# Redesigning a Three-Helix Binder for a Flavin Reductase

The surface covered by this binder is a greasy groove with a charged and polar rim. The target is a flavin reductase from Coriobacteriales, one of a family of enzymes that reduce flavins. Every structure and every outcome described here is computed, not measured in a laboratory.

Target sequence: MIDTKAFRTFSSGLSVVSSSDGMHQSGCVINTGLQLTSSPFQIMACVNKENYTEQIMEASGHFALATLTQEADMPYIGRFGFHTGKTFDKYGGSDTHCTELGDPYVTECVAGLFSCEIVKKIDVGTHMLFVGEVKDTQVISDAPLLTYEYYHSTLKGKTPSKASSFLPDDK

Starting binder sequence: GRIPMSDLSPDGSNQMEILLALFQQAKDALGDDGVSQRVKDLAEDVFDNIDDIIFDSVNDEHIARVFEAYDRFMDQLEAEQ

Folding the sequences together gives this model.
């Protein structure tokens, strides 16, 4: 029997993954950003195939990954998470920057930026797992990171009882 | 008060605003010591369905599930007030 609250115990961070194919651009929030290797530097991003960002990543062959800080609030997450990029340009504002590979990003609420070429794609059913070779990085901020635990315990609620306990709390 | 699914614009132009409002109402209930644990559990169901929009996909099925969870949450909240 699967208790889906168990997935909240992953120590992962929230990131925005983004891409442009030169004609269209989009980004989305993920909690699947992870460093895989350091020789060469490779990271992964796992993105739903129905997400417009995934389609752009497949077309362009590259992406940016922006790790988020705790300064990000729900409106910030909603900018990237509550729209389809197909009908809304999430990077149409004056706060947008562009990597040398051509991918859009913002610096607000971002700790680190990773510019990647896609070197592998793995079809995992509903999602595509992209392996990116890191071509450039920036450290933008040293503010505390937006962890998955912080998202559930602080951003979504007052008490982290379900994220910090082996037993359901009665609170 | 209650936000009905019919408030969603057909073109999606207010979708972010609506989803943020649902999120905030659920969050306010979780922080309210005056509501029952049953209301708080239902607010967490709203969050779980919003997570599917954020981390999986924004689509009509996921939006409908958010409103289904939200309506159950609001039914219980209103019944206790």
């Amino acid at each position: 029997m699967i208790d889906t609250k168990a997935f909240r115990t992953f120590s992962s961070g929230l990131s925005v993954v983004s891409s442009s194919d030169g004609m269209h651009q989009s980004g989305c929030v993920i909690n699947t950003g992870l460093q895989l290797t350091s020789s060469p530097f490779q990271i992964m991003a796992c993105v739903n195939k129905e997400n417009y960002t995934e389609q752009i990543m497949e077309a362009s062959g590259h992406f940016a990954l922006a790790t988020l800080t705790q300064e990000a609030d729900m409106p910030y997450i909603g900018r990237f998470g509550f729209h389809t990029g197909k009908t809304f340009d999430k990077y149409g504002g004056s706060d947008t920057h562009c990597t040398e590979l051509g991918d859009p990003y913002v610096t607000e609420c971002v700790a680190g930026l990773f510019s990647c070429e896609i070197v592998k794609k793995i079809d995992v059913g509903t999602h595509m797992l992209f392996v990116g070779e890191v071509k450039d990085t920036q450290v933008i901020s040293d503010a505390p990171l937006l962890t998955y635990e912080y998202y559930h315990s602080t951003l979504k609620g007052k008490t982290p009882s379900k994220a910090s306990s082996f037993l359901p709390d009665d609170k | 008060g209650r936000i009905p699914m019919s408030d969603l614009s057909p073109d999606g132009s207010n979708q972010m605003e609506i989803l943020l409002a649902l999120f905030q109402q659920a969050k306010d209930a979780l922080g309210d010591d005056g509501v029952s644990q049953r209301v708080k559990d239902l607010a967490e169901d709203v969050f779980d369905n919003i997570d599917d929009i954020i981390f999986d996909s924004v689509n009509d099925e996921h939006i409908a599930r958010v409103f289904e969870a939200y309506d159950r949450f609001m039914d219980q909240l209103e019944a206790e007030q």

On the target, Met74, Pro75, Ile77 and Phe82 form a hydrophobic patch, joined by Leu14, Val29 and Ile30. Tyr148, Tyr151 and Lys156 line one side, while Asn48 and Glu50 offer polar and acidic partners. The binder lays two helices here. Helix 1 contributes Met16, Leu19, Leu20 and Phe23; helix 2 contributes Phe47, Ile50, Asp51, Ile53, Ile54, Phe55 and Asp56. A loop with Val58 and Asn59 then leads into helix 3. The starting design is the first baseline, and each step is compared with the baseline of the moment.

## 1. Ile53 to Trp and Asp56 to Leu

Both changes are in helix 2. Together they are predicted to weaken binding greatly, and the baseline stays. In the baseline, Ile53 rests against the target's Phe82, and Asp56 hydrogen-bonds to the target's Asn48. The changed design has no reliably modelled pose, so its new contacts can't be read. Leucine can't replace the aspartate's hydrogen bond, and tryptophan is much bulkier than isoleucine; either may contribute.

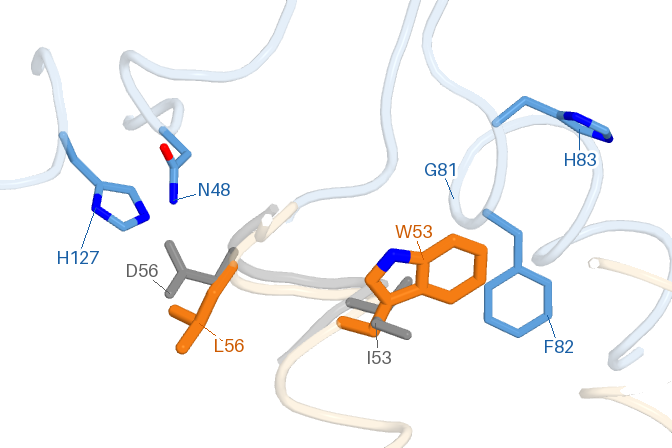
Ile53 to Trp and Asp56 to Leu, with the old side chains in gray, the new ones in orange and target residues including Asn48 and Phe82 in blue. Only one of the repeated predictions is pictured each time, with dashes for its possible hydrogen bonds; the discussion ignores those that don't recur across predictions.

## 2. Leu19 to Met and Phe47 to Trp

Leu19 is in helix 1 and Phe47 in helix 2. The pair ranks lower than the baseline, which is kept. The contacts hardly move: residue 19 still meets the target's Phe82, and residue 47 still lies against the target's Lys156. They therefore don't explain the loss, nor do they show which change matters more.

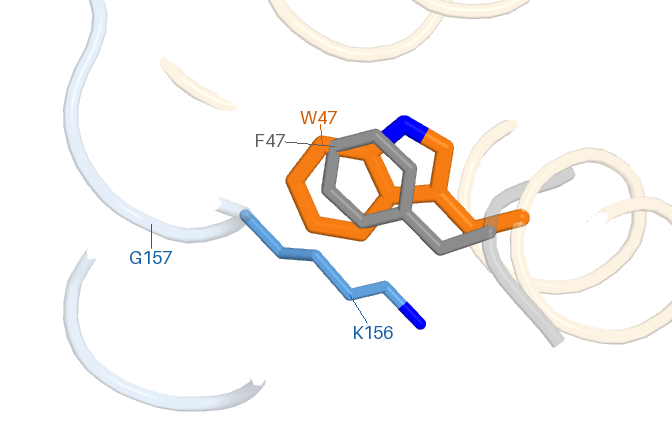
Phe47 to Trp beside the target's Lys156 and Gly157.

## 3. Asp56 to Tyr and Asn59 to Arg

Asp56 is near the end of helix 2, and Asn59 is in the loop after it. This design is predicted to bind more weakly, so the baseline is unchanged. Asp56 gives up its hydrogen bond to the target's Asn48; Tyr56 instead lies against Asn48 and His127, and its backbone hydrogen-bonds to Asn51. Arg59 replaces asparagine's hydrogen bond to the target's Glu50 with a salt bridge. That added charge pairing doesn't rescue the design, perhaps because the bulky tyrosine suits this polar spot less well than the small, charged aspartate.

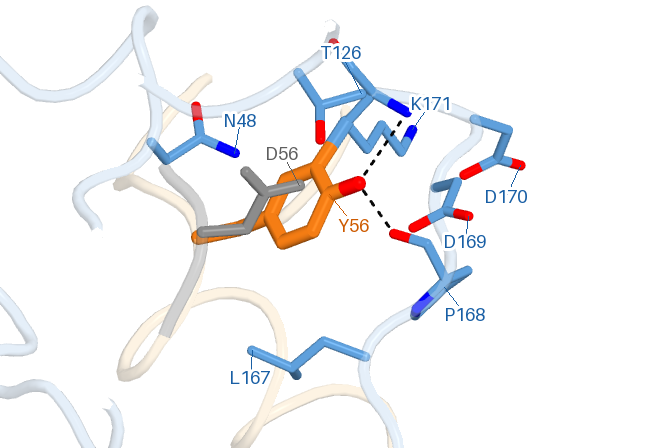
Asp56 to Tyr, with target residues including Asn48 and Lys171.

## 4. Asp51 to Tyr and Ser57 to Lys

Asp51 sits mid-helix 2, and Ser57 begins the following loop. The two changes are predicted to weaken binding by a large margin; the baseline stands. Asp51 normally hydrogen-bonds to the target's Tyr151 and forms a salt bridge with its Lys156, whereas Ser57 only grazes Asn48 and Glu50. The new pose is too uncertain to interpret. A likely factor is that tyrosine has no negative charge to offer Lys156, though the lysine at 57 changes too.

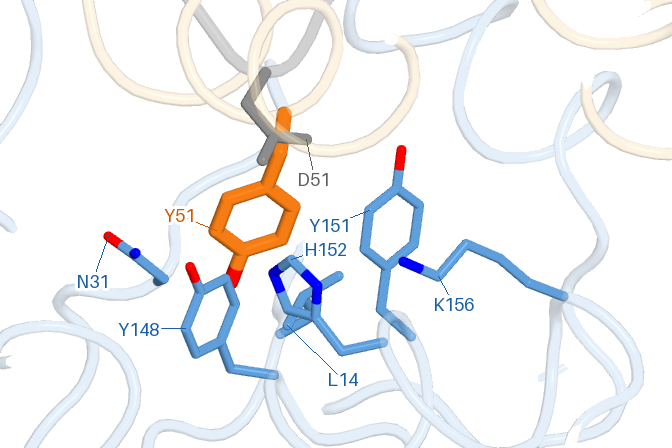
Asp51 to Tyr near the target's Tyr148, Tyr151 and Lys156.

## 5. Glu44 to Arg and Val58 to Tyr

Glu44, in helix 2, has no steady contact with the target; Val58, in the loop, touches the target's Thr84. Changed together, they rank lower, and the baseline carries on. Arg44 also finds no steady partner. Tyr58 leaves Thr84 for the target's Phe82 and His83. The larger aromatic ring gains surface yet brings no predicted benefit, perhaps because it is too big for a place that valine fills neatly.

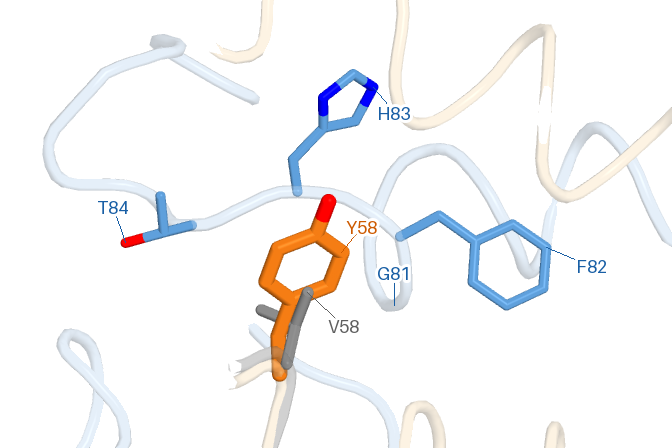
Val58 to Tyr beside the target's Phe82, His83 and Thr84.

## 6. Leu20 to His and Val58 to Ile

Leu20 faces the target from helix 1, and Val58 is the loop residue of the previous step. Predicted binding drops sharply, so the baseline remains. Leu20 touches the target's Met74, Pro75 and Phe82, but His20 keeps only Pro75. Ile58 holds Thr84 and adds Phe82. Elsewhere, the binder's Met16 loses contact with Pro75 and Arg79. The likeliest reason is that a polar histidine is a poor match for a greasy pocket, although the change at 58 can't be ruled out as a contributor.

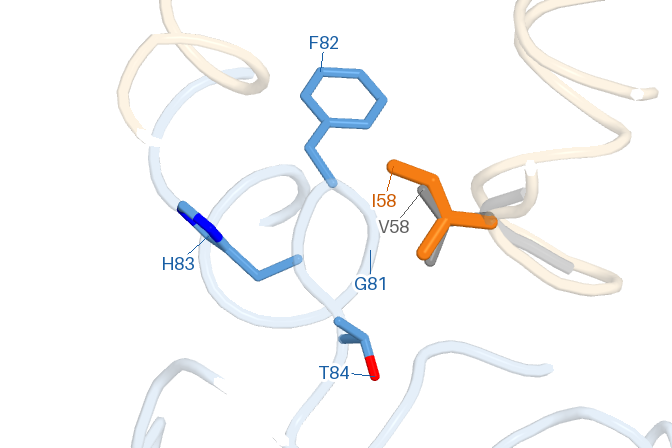
Val58 to Ile beside the target's Phe82 and Thr84.

## 7. Asp51 to Glu and Val58 to Leu

Here helix 2 keeps its negative charge at 51 with a longer side chain, and the loop gains a larger hydrophobic residue. The design is predicted to bind more weakly than the baseline, which is retained. Glu51 preserves the salt bridge with the target's Lys156 but trades its hydrogen bond to Tyr151 for ones to Tyr148 and His152. Leu58 touches Phe82, His83 and Thr84, and the binder's Glu44 gains a salt bridge with Lys156. On paper the contacts increase, so they don't account for the lower rank.

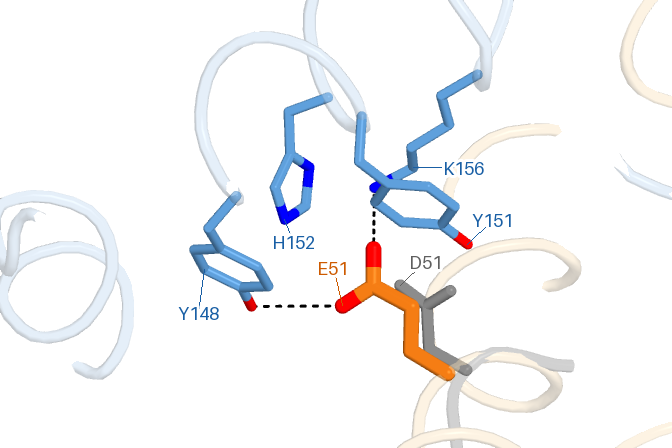
Asp51 to Glu near the target's Tyr148, Tyr151, His152 and Lys156.

## 8. Ile50 to Phe and Asn59 to His

Ile50 belongs to the hydrophobic face of helix 2; Asn59 lies in the loop. This pair ranks below the baseline, which again stays. Residue 50 touches the target's Phe82 before and after. His59, however, almost loses Glu50, to which Asn59 hydrogen-bonds, and the binder's Met16 and Asp51 lose their contacts with Pro75 and Tyr151 respectively. One plausible reading is that the larger ring at 50 disturbs its surroundings, but the lost hydrogen bond at 59 could matter as much.

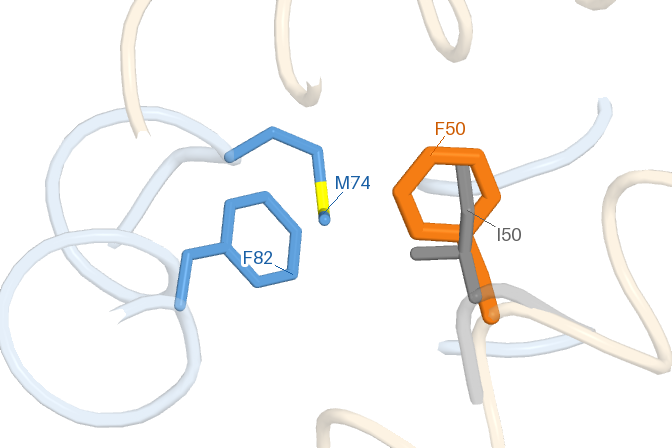
Ile50 to Phe beside the target's Met74 and Phe82.

## 9. Glu61 to Arg and His62 to Arg

Both residues are at the start of helix 3, and neither has a steady target contact in the baseline. The double change is predicted to strengthen binding, and it becomes the new baseline. Arg62 forms a salt bridge with the target's Glu50, while Arg61 has no steady contact in this model. Nearby, Asp56 now touches Asn48 and its backbone hydrogen-bonds to Asn51, and Ser57 hydrogen-bonds to the backbone of Glu50. Positive charge facing an acidic residue probably helps, though the two arginines aren't tested separately.

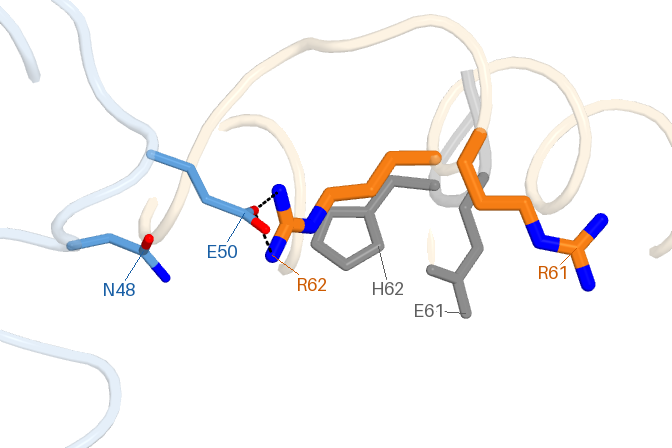
Glu61 to Arg and His62 to Arg near the target's Asn48 and Glu50.

## 10. Met16 to Glu and Ser57 to Gly

Met16 is in helix 1, Ser57 in the loop. The result is about level with the baseline, which is not replaced. Met16 covers the target's Pro75, Gly78, Arg79, Phe82 and His83; Glu16 keeps only Phe82 and His83 but hydrogen-bonds to His83. Gly57 loses the serine's hydrogen bond to the backbone of Glu50. The new polar contact may offset some of what is lost.

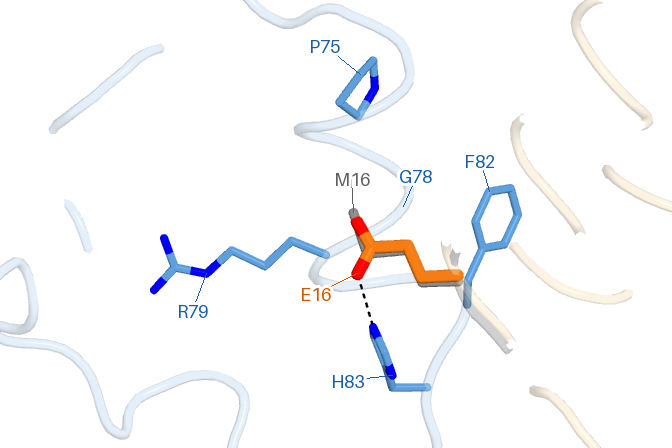
Met16 to Glu beside the target's Arg79, Phe82 and His83.

## 11. Phe23 to Arg and Asp51 to His

These changes fall in helix 1 and helix 2. They are predicted to weaken binding severely, leaving the baseline in place. Phe23 touches the target's Met74 and Lys156; Arg23 keeps Met74 and hydrogen-bonds to the backbone of Leu155, a bond that the binder's Lys27 gives up. His51 loses the salt bridge with Lys156 and the contacts with Tyr151, turning to Tyr148. Losing the negative charge opposite Lys156 is a probable cost, but arginine at 23 may share the blame.

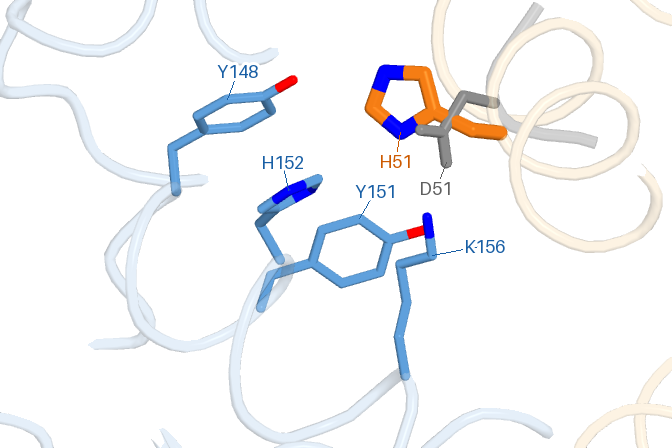
Asp51 to His near the target's Tyr148, Tyr151 and Lys156.

## 12. Asp51 to Ala and Phe55 to His

Both residues sit in helix 2. The design ranks far lower, and the baseline holds. Phe55 is deeply engaged, meeting the target's Leu14, Val29, Ile30, Asn31, Tyr148 and Tyr151, while Asp51 provides the salt bridge with Lys156. No dependable pose emerges after the change. Alanine can't make that salt bridge, and histidine is more polar than phenylalanine, so both substitutions plausibly hurt.

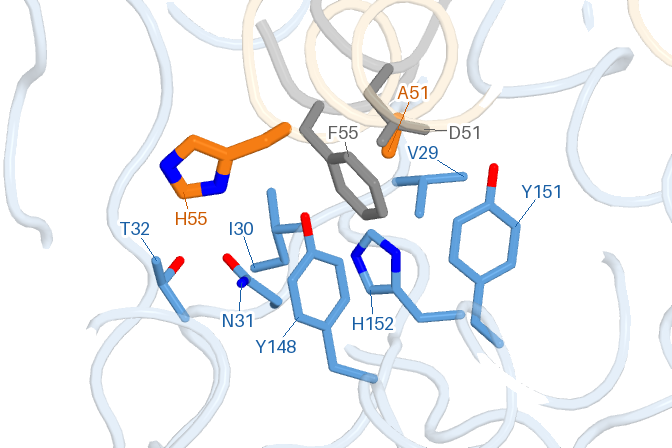
Asp51 to Ala and Phe55 to His near target residues including Val29, Ile30, Tyr148 and Tyr151.

## 13. Phe23 to Tyr and Gln37 to Asn

Phe23 is in helix 1; Gln37, in helix 2, only brushes the target's Lys171. The outcome is practically even with the baseline, which is kept. Tyr23 still touches Met74, exchanges Lys156 for Leu155, and hydrogen-bonds to the backbone of Leu155. Asn37 does no more than Gln37. Tyrosine keeps the aromatic ring, which may be why the site tolerates it.

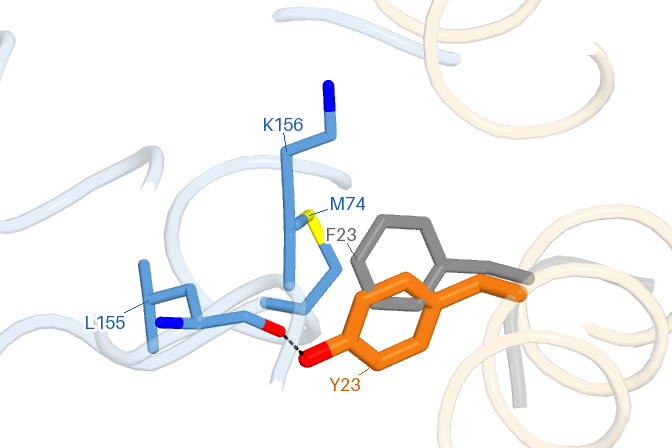
Phe23 to Tyr beside the target's Met74, Leu155 and Lys156.

## 14. Gln37 to Asp and Arg62 to Glu

One change is in helix 2, the other in helix 3. The pair is predicted to bind more weakly, so the baseline persists. Asp37 loses the faint contact with Lys171. Glu62 loses the salt bridge with the target's Glu50, and Ser57 no longer touches Asn51. Placing one negative charge near another is the probable problem at 62.

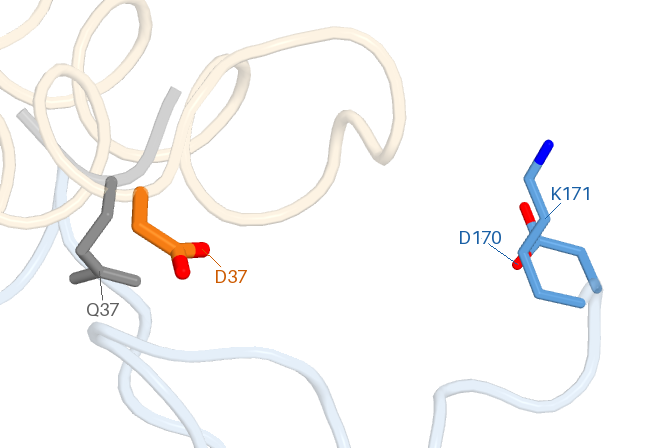
Gln37 to Asp near the target's Asp170 and Lys171.

## 15. Leu20 to Phe and Ser57 to Ala

Helix 1 receives a larger hydrophobic residue, and the loop a smaller nonpolar one. The combination ranks lower; the baseline is untouched. Phe20 keeps the target's Met74 and Pro75 but loses Phe82, and Met16 loses Arg79. Ala57 still touches Glu50 and Asn51 without the serine's hydrogen bond. Phenylalanine's different size and shape may fit the pocket less well than leucine, but Ala57 could also contribute.

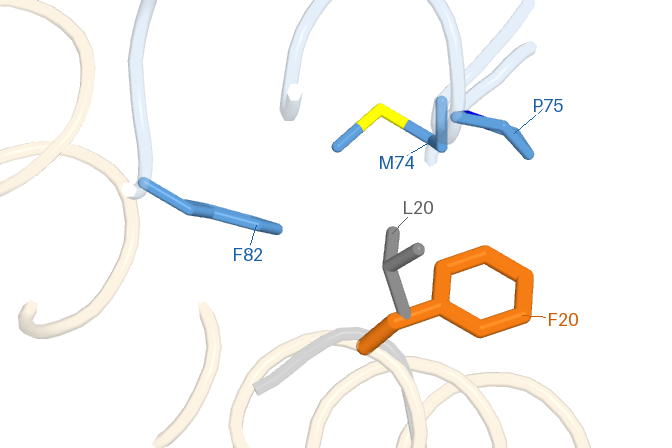
Leu20 to Phe beside the target's Met74, Pro75 and Phe82.

## 16. Lys40 to Arg and Arg62 to Lys

Lys40, in helix 2, has no steady target contact before or after its change; Arg62 is in helix 3. Predicted binding is weaker, and the baseline stays. Although Lys62 keeps the positive charge, its salt bridge with the target's Glu50 disappears, as does Ser57's hydrogen bond to the backbone of Glu50. Charge alone seems insufficient here: arginine's larger charged group may hold the acid better.

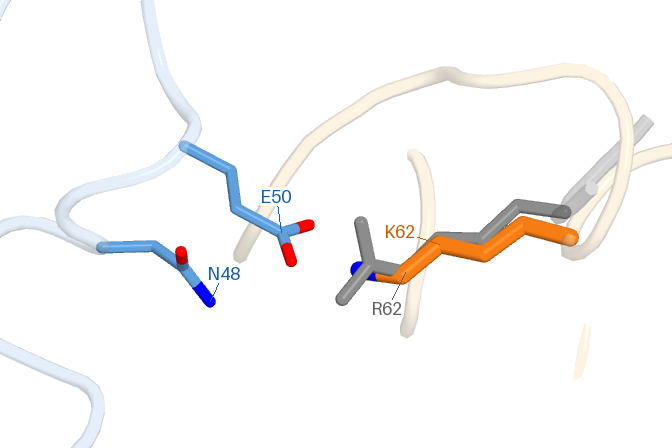
Arg62 to Lys near the target's Asn48 and Glu50.

## 17. Lys27 to Ser and Ile53 to Tyr

Lys27 is in helix 1 and Ile53 in helix 2. The two changes are predicted to weaken binding strongly, so the baseline is retained. Lys27 hydrogen-bonds to the backbone of the target's Leu155 and touches Lys156; the shorter Ser27 bonds to the backbone of Lys156 instead. Tyr53 keeps Phe82 and hydrogen-bonds to its backbone. Meanwhile, Ile54 loses Ile77, and Asp56 loses its contact with Asn48 and its backbone bond to Asn51. The bulkier tyrosine may disturb helix 2, though the effect of Ser27 isn't isolated.

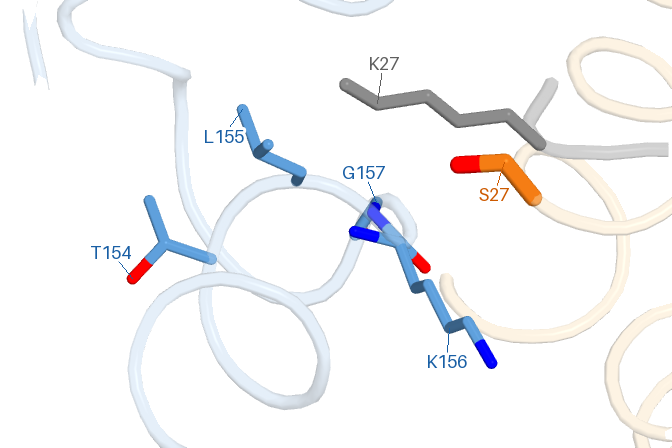
Lys27 to Ser near the target's Leu155 and Lys156.

## 18. Met16 to Lys and Ser57 to Ala

The last pair returns to helix 1 and the loop. It ranks higher than the baseline and replaces it. Lys16 keeps the target's Gly78, Arg79, Phe82 and His83, losing only Pro75. Ala57 still touches Glu50 and Asn51 but lacks the serine's hydrogen bond to the backbone of Glu50. Lysine's long carbon chain can plausibly cover this surface much as methionine does. The contacts don't clearly explain the gain, and it can't be assigned to either change alone.

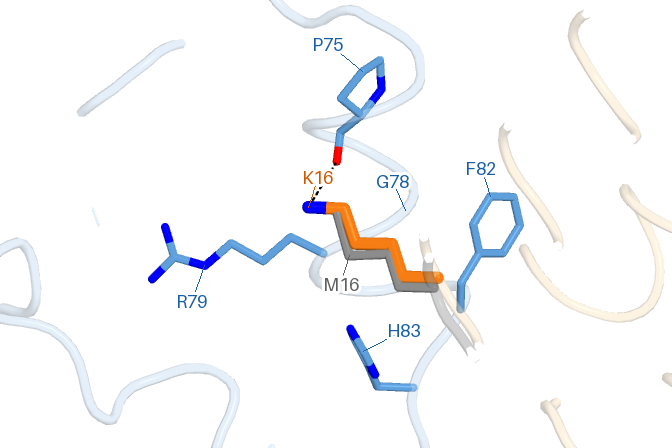
Met16 to Lys beside the target's Gly78, Arg79, Phe82 and His83.

## The final design

The overall best is the design from step 18, which carries Lys16, Ala57, Arg61 and Arg62. It is predicted to bind far more tightly than the start. In its confidently modelled complex, both Arg61 and Arg62 form salt bridges with the target's Glu50, and Glu44 forms one with Lys158.

Final binder sequence: GRIPMSDLSPDGSNQKEILLALFQQAKDALGDDGVSQRVKDLAEDVFDNIDDIIFDAVNDRRIARVFEAYDRFMDQLEAEQ

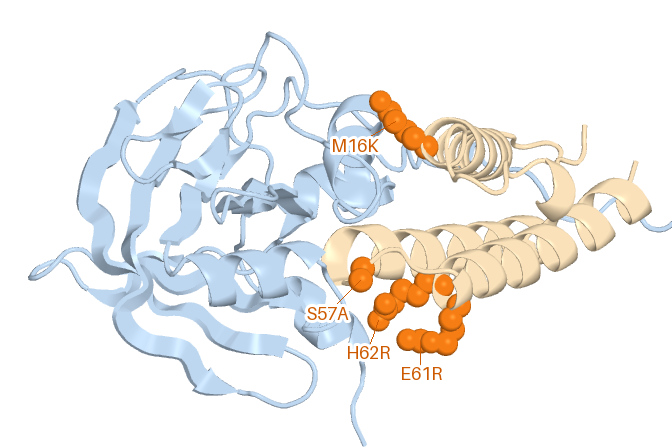
The whole final complex, with the target in pale blue, the binder in pale orange and the side chains that differ from the start as orange spheres.

## What this target wants from a binder

The predictions favor a hydrophobic core of fitted size. Leu20 suits the pocket of Met74, Pro75 and Phe82 better than histidine or phenylalanine appears to, while Ile50 and Ile53 show no benefit from aromatic replacements. Phe55 fills the largest hydrophobic site, and position 23 accepts phenylalanine or tyrosine. Val58 is best left alone, since tyrosine, isoleucine and leucine all come in lower-ranked pairs.

Around that core, charge should match the target. Aspartate at 51 faces Lys156 and Tyr151; every replacement tried there ranks lower, even glutamate, though always alongside another change. Aspartate at 56 suits Asn48. Near Glu50, arginine at 62 is favored over glutamate or lysine, whose partner changes lie at sites with little or no target contact. Position 16 is more forgiving: glutamate holds level and lysine appears in an improved pair. Position 57 gives mixed results that depend on its partner.

What the predictions advise against is oversized rings at fitted hydrophobic sites, polar residues in the greasy pocket, and loss of the negative charge opposite Lys156. More contacts alone are no guarantee of a better rank. Because most changes come in pairs, testing them singly would be the natural way to settle the remaining doubts.